# Mutating a minibinder against a bacterial DUF2760 domain-containing protein

Target, a DUF2760 domain-containing protein: MSDNLSAKNLQNASLQTLVVLQRKGRLIDFLQENLSEYDDTQIGAAVRSIHSGCKETLSKYIDIKPIFKDEEGNEVTVDRGFDSRAIQLTGNVKGNPPFKGILRHRGWRAVKVQIPQLTSQEEGNNVLAPAEIEIL

Starting design, a 91-residue minibinder: GELKMPPFIRLLLRDLVRRLKQDLGISADDVEEFFEKFKDAPPSAVEEAIAYLRRMGVKNEGDIALMLLVLKEIAEGKDTIENFIDFFRRN

A model of the two together, with the target as the first chain:
């Protein structure tokens, strides 16, 4: 009972994230589209529209910050006790911390997450966007 | 007439039109005036077109990009102002 409810809550949270990105950014519509039928100008305009909608939505519900404030390309030091889930080391990793290396990607961390509740999600609803039918 | 753009682009344009009407209070006449002003303008006038859209209240970069796409299609003869205005009024 408890484990099944917990798994259901995780599924609902994942669907909720997709719903909000679809509502403002049309992300799922975009990902399902066959882009080979479009010219670059059409794709460029579509991408700017989707980017704007998705960015607006994420900024409203998720506060995202870089893990490192340093500029990419800078040398950084990784101290003993670093969070290996947040910092991925590559290359000639030998010995023990502290490690010195080049920051190749600043990373991203979600600092604050507040995704709105899906309509009817308590009923196991898996609808990401409603079908739209016009009656003539 | 009917817009000649692909279905997904028309869906994005439907969302744009609804934002123009509902969020910004922009009329069909306002949109027609924009397209009439810039349909024959040279490509170098793109910054002027953007400034015009911003003065109309269209400031979202995605919305501007879609308006510029429609302008380009009209300027190239692939679509018409009438087709877009019909689309605007219908949505």

The site on the target was mostly helical. It offered nonpolar side chains (Phe30, Ala45, Ala46, Ile50) among polar ones (Thr41, Gln42, Ser49, Ser52) and charged ones (Asp29, Arg48), while loops added Arg26, Glu33, Tyr38, Asp39 and Glu132. The starting binder met this surface mainly with helices 1 and 4 and the loops leading into them.

All structures and binding outcomes here were predicted by computation, with no experimental affinity data behind them. Each variant carried one binder mutation and was compared with the template, meaning the best design up to that point.

## 1. Pro7Arg

With the starting design as the baseline, Pro7Arg raised predicted affinity for the target. The proline, in binder helix 1, had made no consistent contact. Arginine formed salt bridges with target Asp29 and Glu33, and its neighbour, binder Phe8, gained packing against target Tyr38 and Ala46 and a backbone hydrogen bond to Tyr38. A long cationic side chain probably suited this acidic patch. The variant became the template.

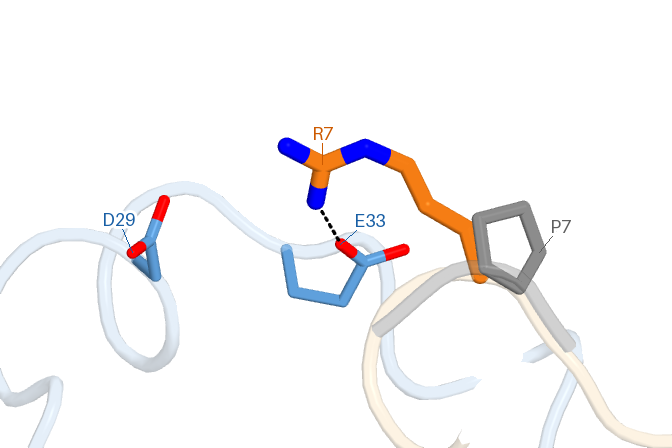
Pro7Arg with target Asp29 and Glu33, showing the old side chain in gray, the new one in orange and target residues in blue. These views use one predicted model apiece and draw its polar contacts as dashes; the description keeps to bonds found in a majority of the models.

## 2. Phe8Arg

Phe8Arg was predicted to be severely detrimental to binding relative to the template. In helix 1, the phenylalanine had lain against target Arg26, Asp29, Phe30, Glu33, Tyr38, Ala46 and Ile50. Arginine kept only Asp29 and Glu33, forming a salt bridge with the latter. The backbone hydrogen bond to Tyr38 disappeared, as did the links from binder Arg7 and Leu11 to Asp29. An ion pair apparently could not replace nonpolar packing here.

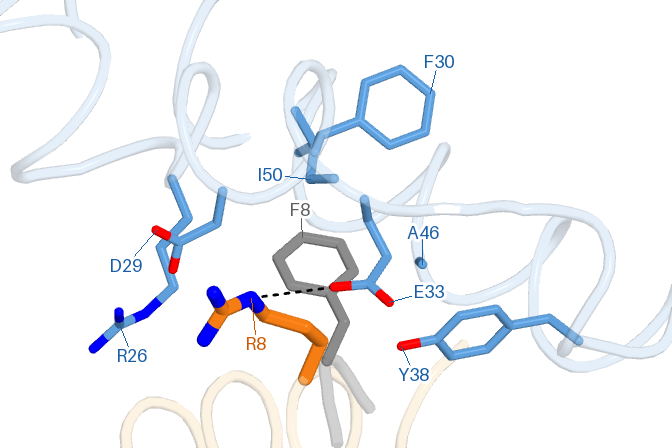
Phe8Arg with target Arg26, Asp29, Phe30, Glu33, Tyr38, Ala46 and Ile50.

## 3. Asp15Gln

Given Asp15Gln, the binder was expected to bind much worse. Further along helix 1, the aspartate had formed a salt bridge with target Arg26, which neutral glutamine merely rested against. Binder Phe8 and Leu11 also lost Arg26, and Arg7 lost its bridge to target Asp29. A new bridge from binder Arg18 to target Glu132 did not compensate, suggesting that the aspartate helped hold Arg26 in place for its neighbours.

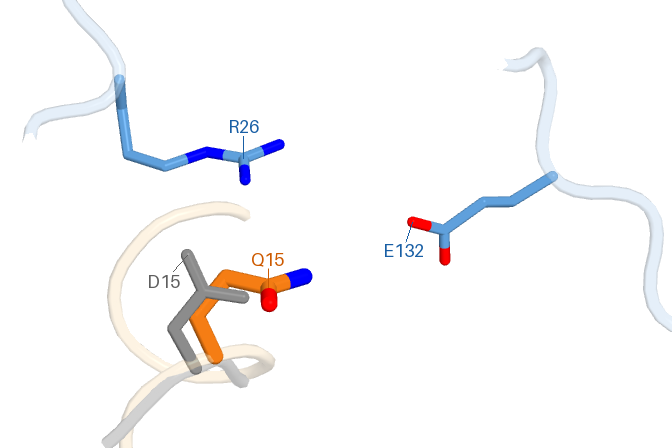
Asp15Gln with target Arg26 and Glu132.

## 4. Leu69Asn

Leu69Asn left the design a far weaker binder in the prediction. The leucine, in helix 4, had spanned target Thr41, Gln42 and Ala45, whereas asparagine reached only Ala45. Even polar residues offer methyl and methylene groups to pack against, and the small amide probably covered these poorly while costing more to strip of water.

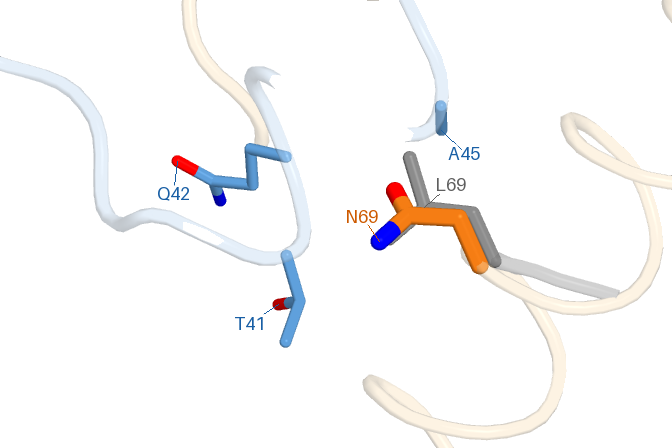
Leu69Asn with target Thr41, Gln42 and Ala45.

## 5. Leu11Trp

Set against the template, the Leu11Trp variant was computed to bind more weakly. Tryptophan touched the same target residues from helix 1 as leucine had, Arg26 and Asp29. However, binder Arg7 lost its salt bridge to Asp29, and binder Phe8 lost contact with target Ala46. The large indole may have fitted less well, disturbing its neighbours without finding new partners.

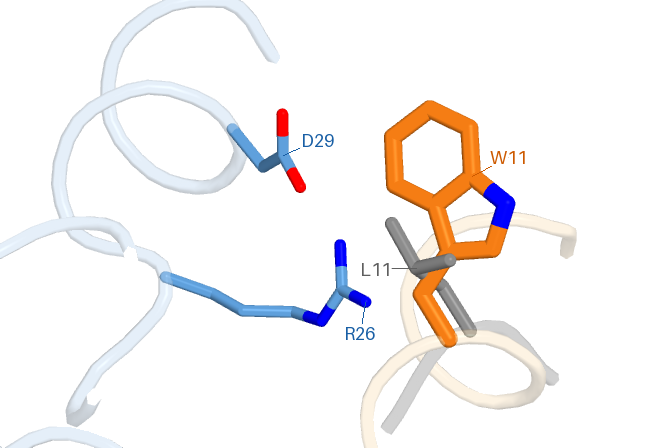
Leu11Trp with target Arg26 and Asp29.

## 6. Leu66Ser

Compared with the template, Leu66Ser sharply lowered predicted affinity. The leucine had packed from helix 4 against target Ala45 and Ser49. With serine, the complex could not be modelled reliably, so no new contacts could be read. Such small target residues probably needed a sizeable nonpolar partner to fill the space above them.

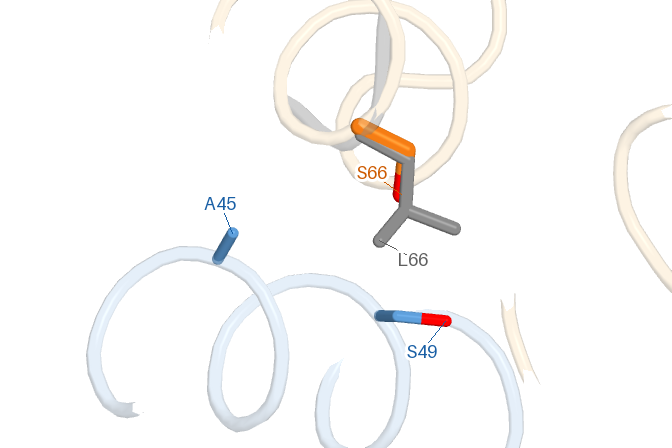
Leu66Ser with target Ala45 and Ser49.

## 7. Leu11Tyr

Leu11Tyr was likely, by the prediction, to be detrimental to binding. Tyrosine preserved the leucine's packing against target Arg26 and Asp29, but the salt bridge from binder Arg7 to Asp29 was lost. As with tryptophan, an aromatic ring seemed to suit this spot less well than a compact aliphatic side chain.

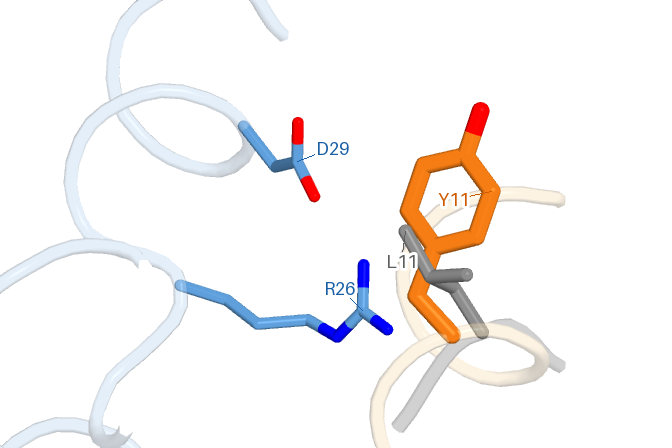
Leu11Tyr with target Arg26 and Asp29.

## 8. Gly62Pro

With Gly62Pro, the binder was expected to bind about as well as before. The glycine, in helix 4, had only grazed target Arg48, Ser49 and Ser52. Proline packed against Arg48 and Ser49, and binder Leu12 gained Ser49. In exchange, Leu12 lost target Arg26, binder Ala65 lost Arg48, and binder Asn60 lost its hydrogen bond to Ser52. Gains and losses appeared to cancel, and the template kept glycine.

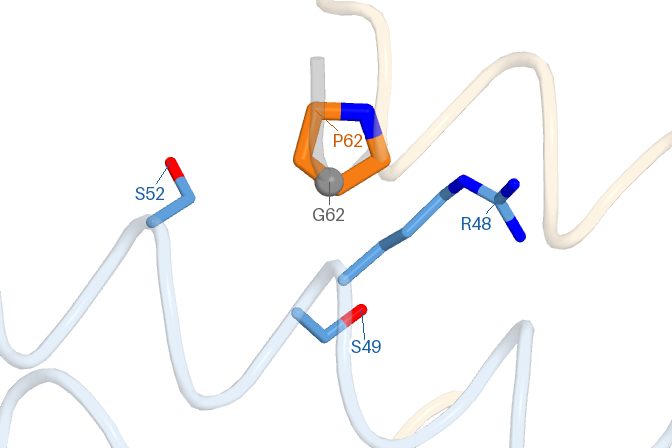
Gly62Pro with target Arg48, Ser49 and Ser52.

## 9. Phe8Pro

Phe8Pro made the design a much weaker predicted binder. No trustworthy binding arrangement emerged to replace the phenylalanine's broad contact around target Phe30, Tyr38 and Ile50. Proline has little reach, lacks a backbone NH and constrains helix geometry, so it may have compromised both the packing and the backbone hydrogen bond to Tyr38.

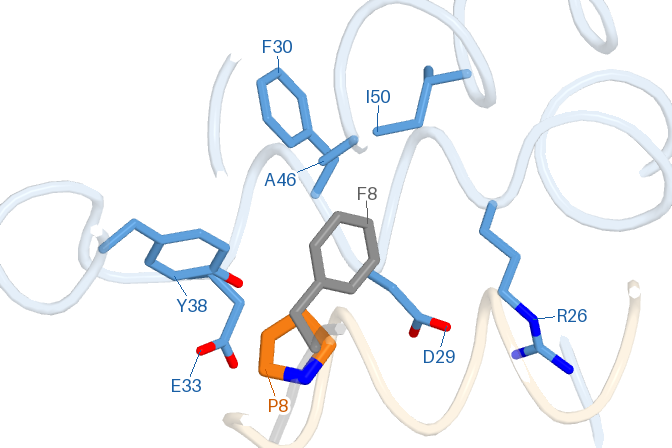
Phe8Pro with target Arg26, Asp29, Phe30, Glu33, Tyr38, Ala46 and Ile50.

## 10. Asn60Asp

Between the Asn60Asp variant and the template, the variant was computed to bind more tightly. In the loop before helix 4, both residues hydrogen-bonded to target Ser52, so the contacts did not explain the gain. A charged carboxylate may simply have accepted that bond more strongly than an amide. This variant, carrying Arg7 and Asp60, became the template.

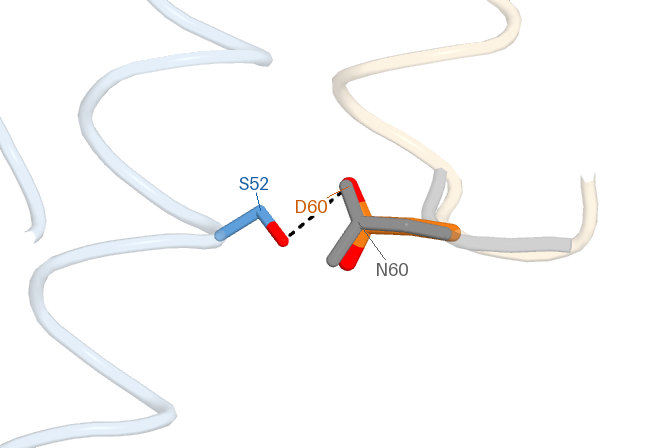
Asn60Asp with target Ser52.

## 11. Leu11Tyr

Tried again with the Asp60 template as the baseline, Leu11Tyr lowered predicted affinity. Tyrosine again met target Arg26 and Asp29, as leucine did, but this time no neighbouring contact was lost. The contacts therefore left the drop unexplained, and disruption of binder Arg7 could not be the whole reason that aromatic residues fared worse here.

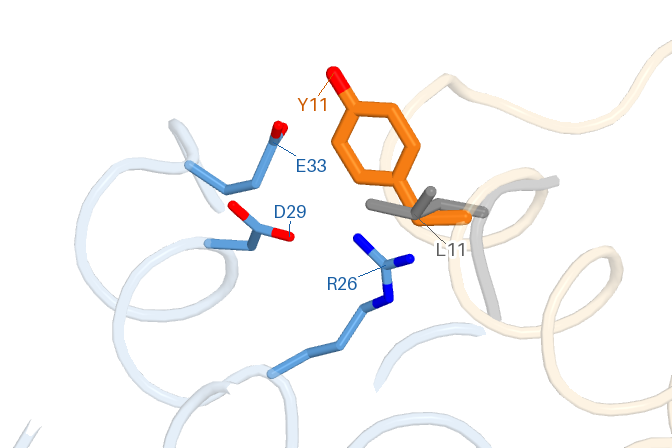
Leu11Tyr with target Arg26, Asp29 and Glu33.

## 12. Asp15Tyr

Asp15Tyr was predicted to harm binding relative to the template. The salt bridge to target Arg26 gave way to packing on Arg26 and hydrogen bonds with both it and target Glu132. Binder Arg18 gained a bridge to Glu132 and binder Arg14 no longer sat close to the like-charged Arg26, though binder Phe8 lost its contact with Arg26. Together with the glutamine variant, this suggested that neutral contacts could not replace the negative charge.

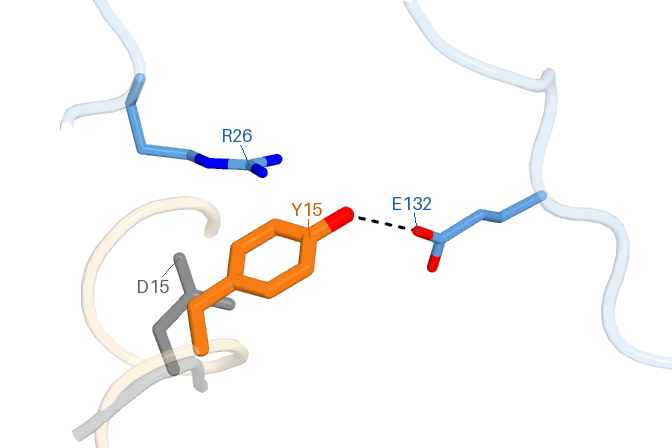
Asp15Tyr with target Arg26 and Glu132.

## 13. Phe8Leu

Given Phe8Leu, the binder was expected to bind the target better. Leucine retained target Asp29, Phe30, Glu33 and Tyr38, including the backbone hydrogen bond, while giving up Arg26, Ala46 and Ile50. Its binder neighbours made new packing contacts: Arg7 with target Glu33, Ile9 with Ala46, and Leu12 with Ser49. A smaller side chain that remained nonpolar and helix-friendly perhaps let helix 1 settle more snugly. Leu8 joined Arg7 and Asp60 in the template.

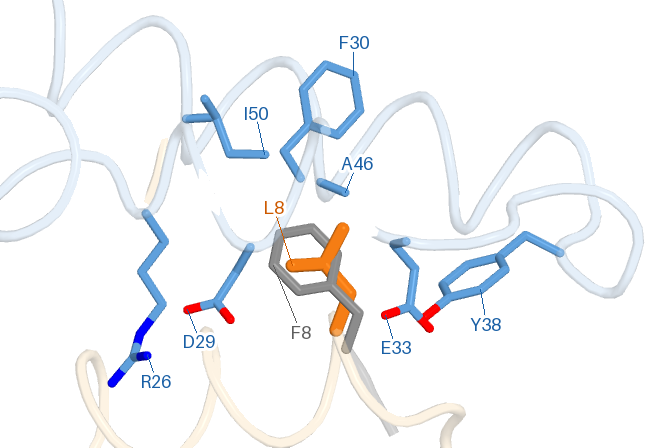
Phe8Leu with target Arg26, Asp29, Phe30, Glu33, Tyr38, Ala46 and Ile50.

## 14. Ile9Tyr

Ile9Tyr left the design a far weaker binder in the model. The isoleucine, in helix 1, had nestled against target Tyr38, Gln42 and Ala46, but tyrosine only brushed Tyr38 and Gln42. Binder Arg7 and Asp15 also lost their packing against target Glu33 and Arg26, respectively. The long ring probably did not fit the space that the branched side chain had filled.

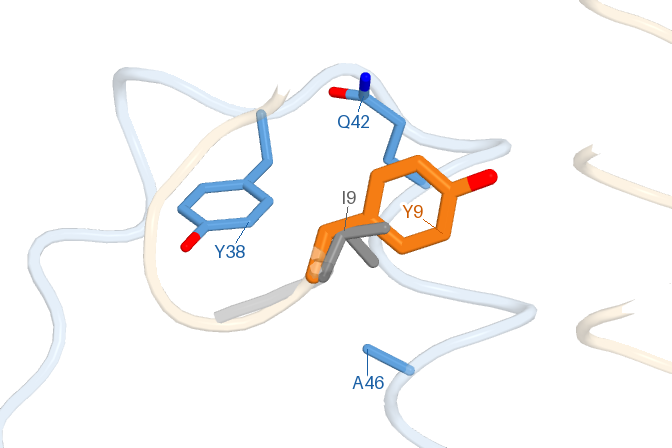
Ile9Tyr with target Tyr38, Gln42 and Ala46.

## 15. Leu11Glu

Against the template, the Leu11Glu variant was computed to bind less tightly. Glutamate kept the packing on target Arg26 and added a salt bridge to it, but let go of Asp29. The bridges from binder Arg7 to target Asp29 and from binder Arg14 to target Glu132 were both lost. Leucine seemed to fit between the oppositely charged Arg26 and Asp29 better than either an acid or an aromatic ring.

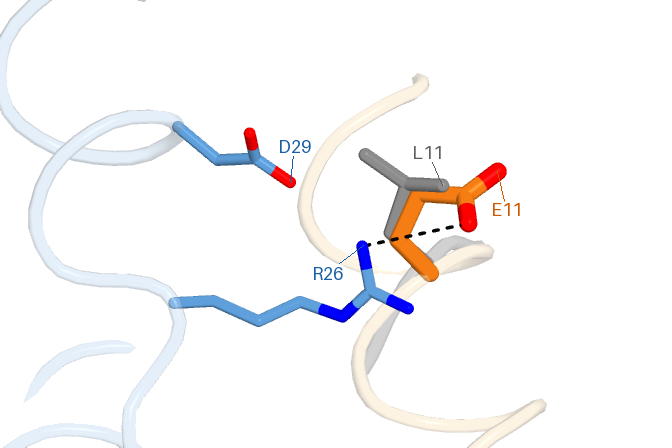
Leu11Glu with target Arg26 and Asp29.

## 16. Arg7Glu

Relative to the template, Arg7Glu reduced predicted affinity. Arginine had formed salt bridges with target Asp29 and Glu33 and packed along the latter. Glutamate made only glancing contact with Glu33 and Tyr38. Since arginine had also outperformed proline, the result supported a preference for positive charge facing this acidic patch.

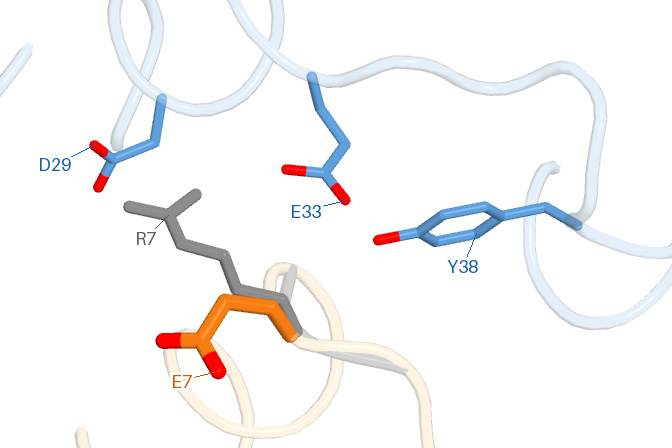
Arg7Glu with target Asp29, Glu33 and Tyr38.

## 17. Met56Leu

Met56Leu was predicted to be roughly neutral for binding. The position lay in helix 3, where neither methionine nor leucine made lasting contact with the target. This conservative exchange presumably left the binding surface much as it was, and it was not carried forward.

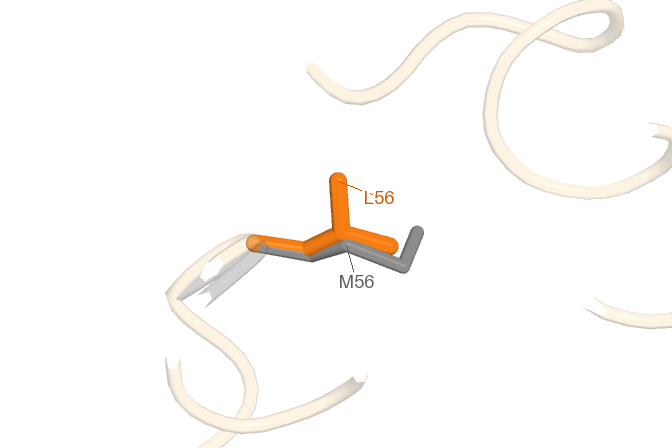
Met56Leu, with no target residue close enough to be drawn.

## 18. Met5Phe

With Met5Phe, the binder was expected to bind much as the template did. In the loop before helix 1, methionine had no stable target contact, and phenylalanine only skimmed target Gln42. The ring probably buried too little surface to matter, and methionine stayed.

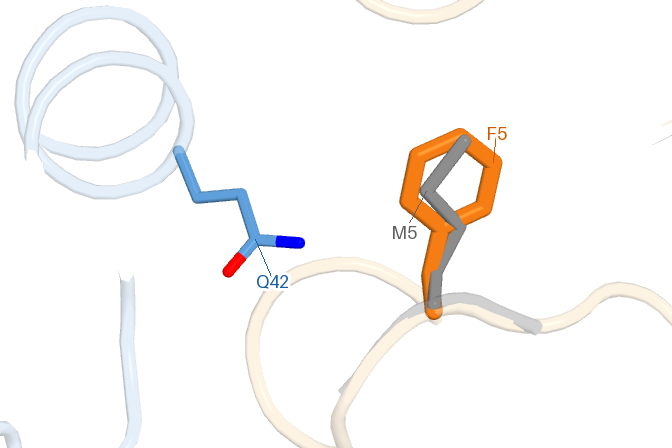
Met5Phe with target Gln42.

## 19. Glu73Gln

Glu73Gln left the design an about equally good binder in the prediction. The glutamate, in helix 4, had sat near the like-charged target Asp39. Glutamine removed that pairing and lightly touched target Gln42, while binder Lys72 gained a hydrogen bond to target Thr41. Any repulsion had probably been mild, perhaps screened by water, and the template was unchanged.

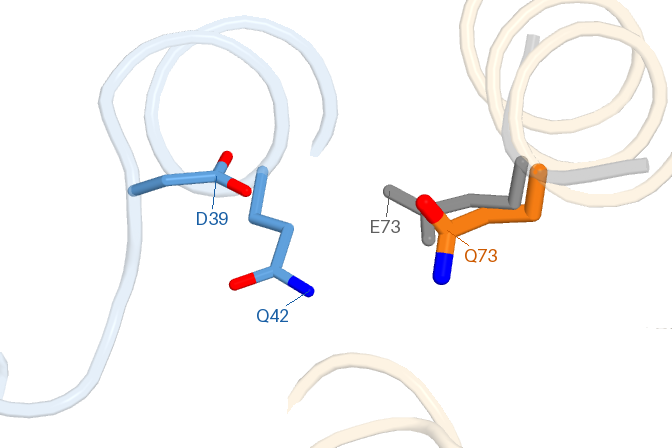
Glu73Gln with target Asp39 and Gln42.

## The final design

The best design was variant 13, which combined Pro7Arg, Phe8Leu and Asn60Asp. It was predicted to bind far better than the starting design, with a confidently modelled interface.

Final sequence: GELKMPRLIRLLLRDLVRRLKQDLGISADDVEEFFEKFKDAPPSAVEEAIAYLRRMGVKDEGDIALMLLVLKEIAEGKDTIENFIDFFRRN

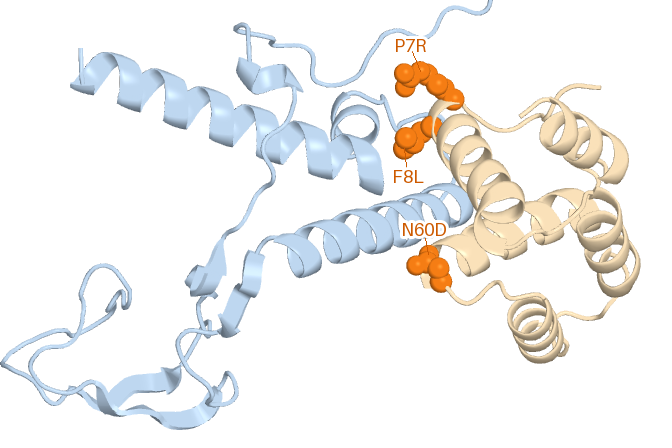
The whole final complex, with the target in pale blue, the binder in pale orange and the side chains that differ from the start as orange spheres.

## What this target wants from a binder

The predictions favored an aliphatic centre on binder helices 1 and 4. Leu8 lay against target Phe30 and Tyr38, with a backbone hydrogen bond to Tyr38, and Ile9 met Tyr38, Gln42 and Ala46. Binder Leu11 spanned target Arg26 and Asp29, while Leu66 and Leu69 covered the target helix from Thr41 to Ser49. Binder Pro6, Leu12, Ala65 and Lys72 also packed at the interface but were never varied.

Around that centre, the predictions favored specific charges on the binder: arginine at 7 for target Asp29 and Glu33, aspartate at 15 for target Arg26, and aspartate at 60 for target Ser52. The substitutions tried at binder positions 5, 56, 62 and 73 made little predicted difference.

The choices to avoid on the binder, by the same predictions, were arginine or proline at 8, aromatic rings at 9 and 11, acids at 7 and 11, neutral replacements at 15, and small polar residues at 66 and 69. A new salt bridge or extra bulk was worth little when it came at the expense of well-fitted neighbouring contacts.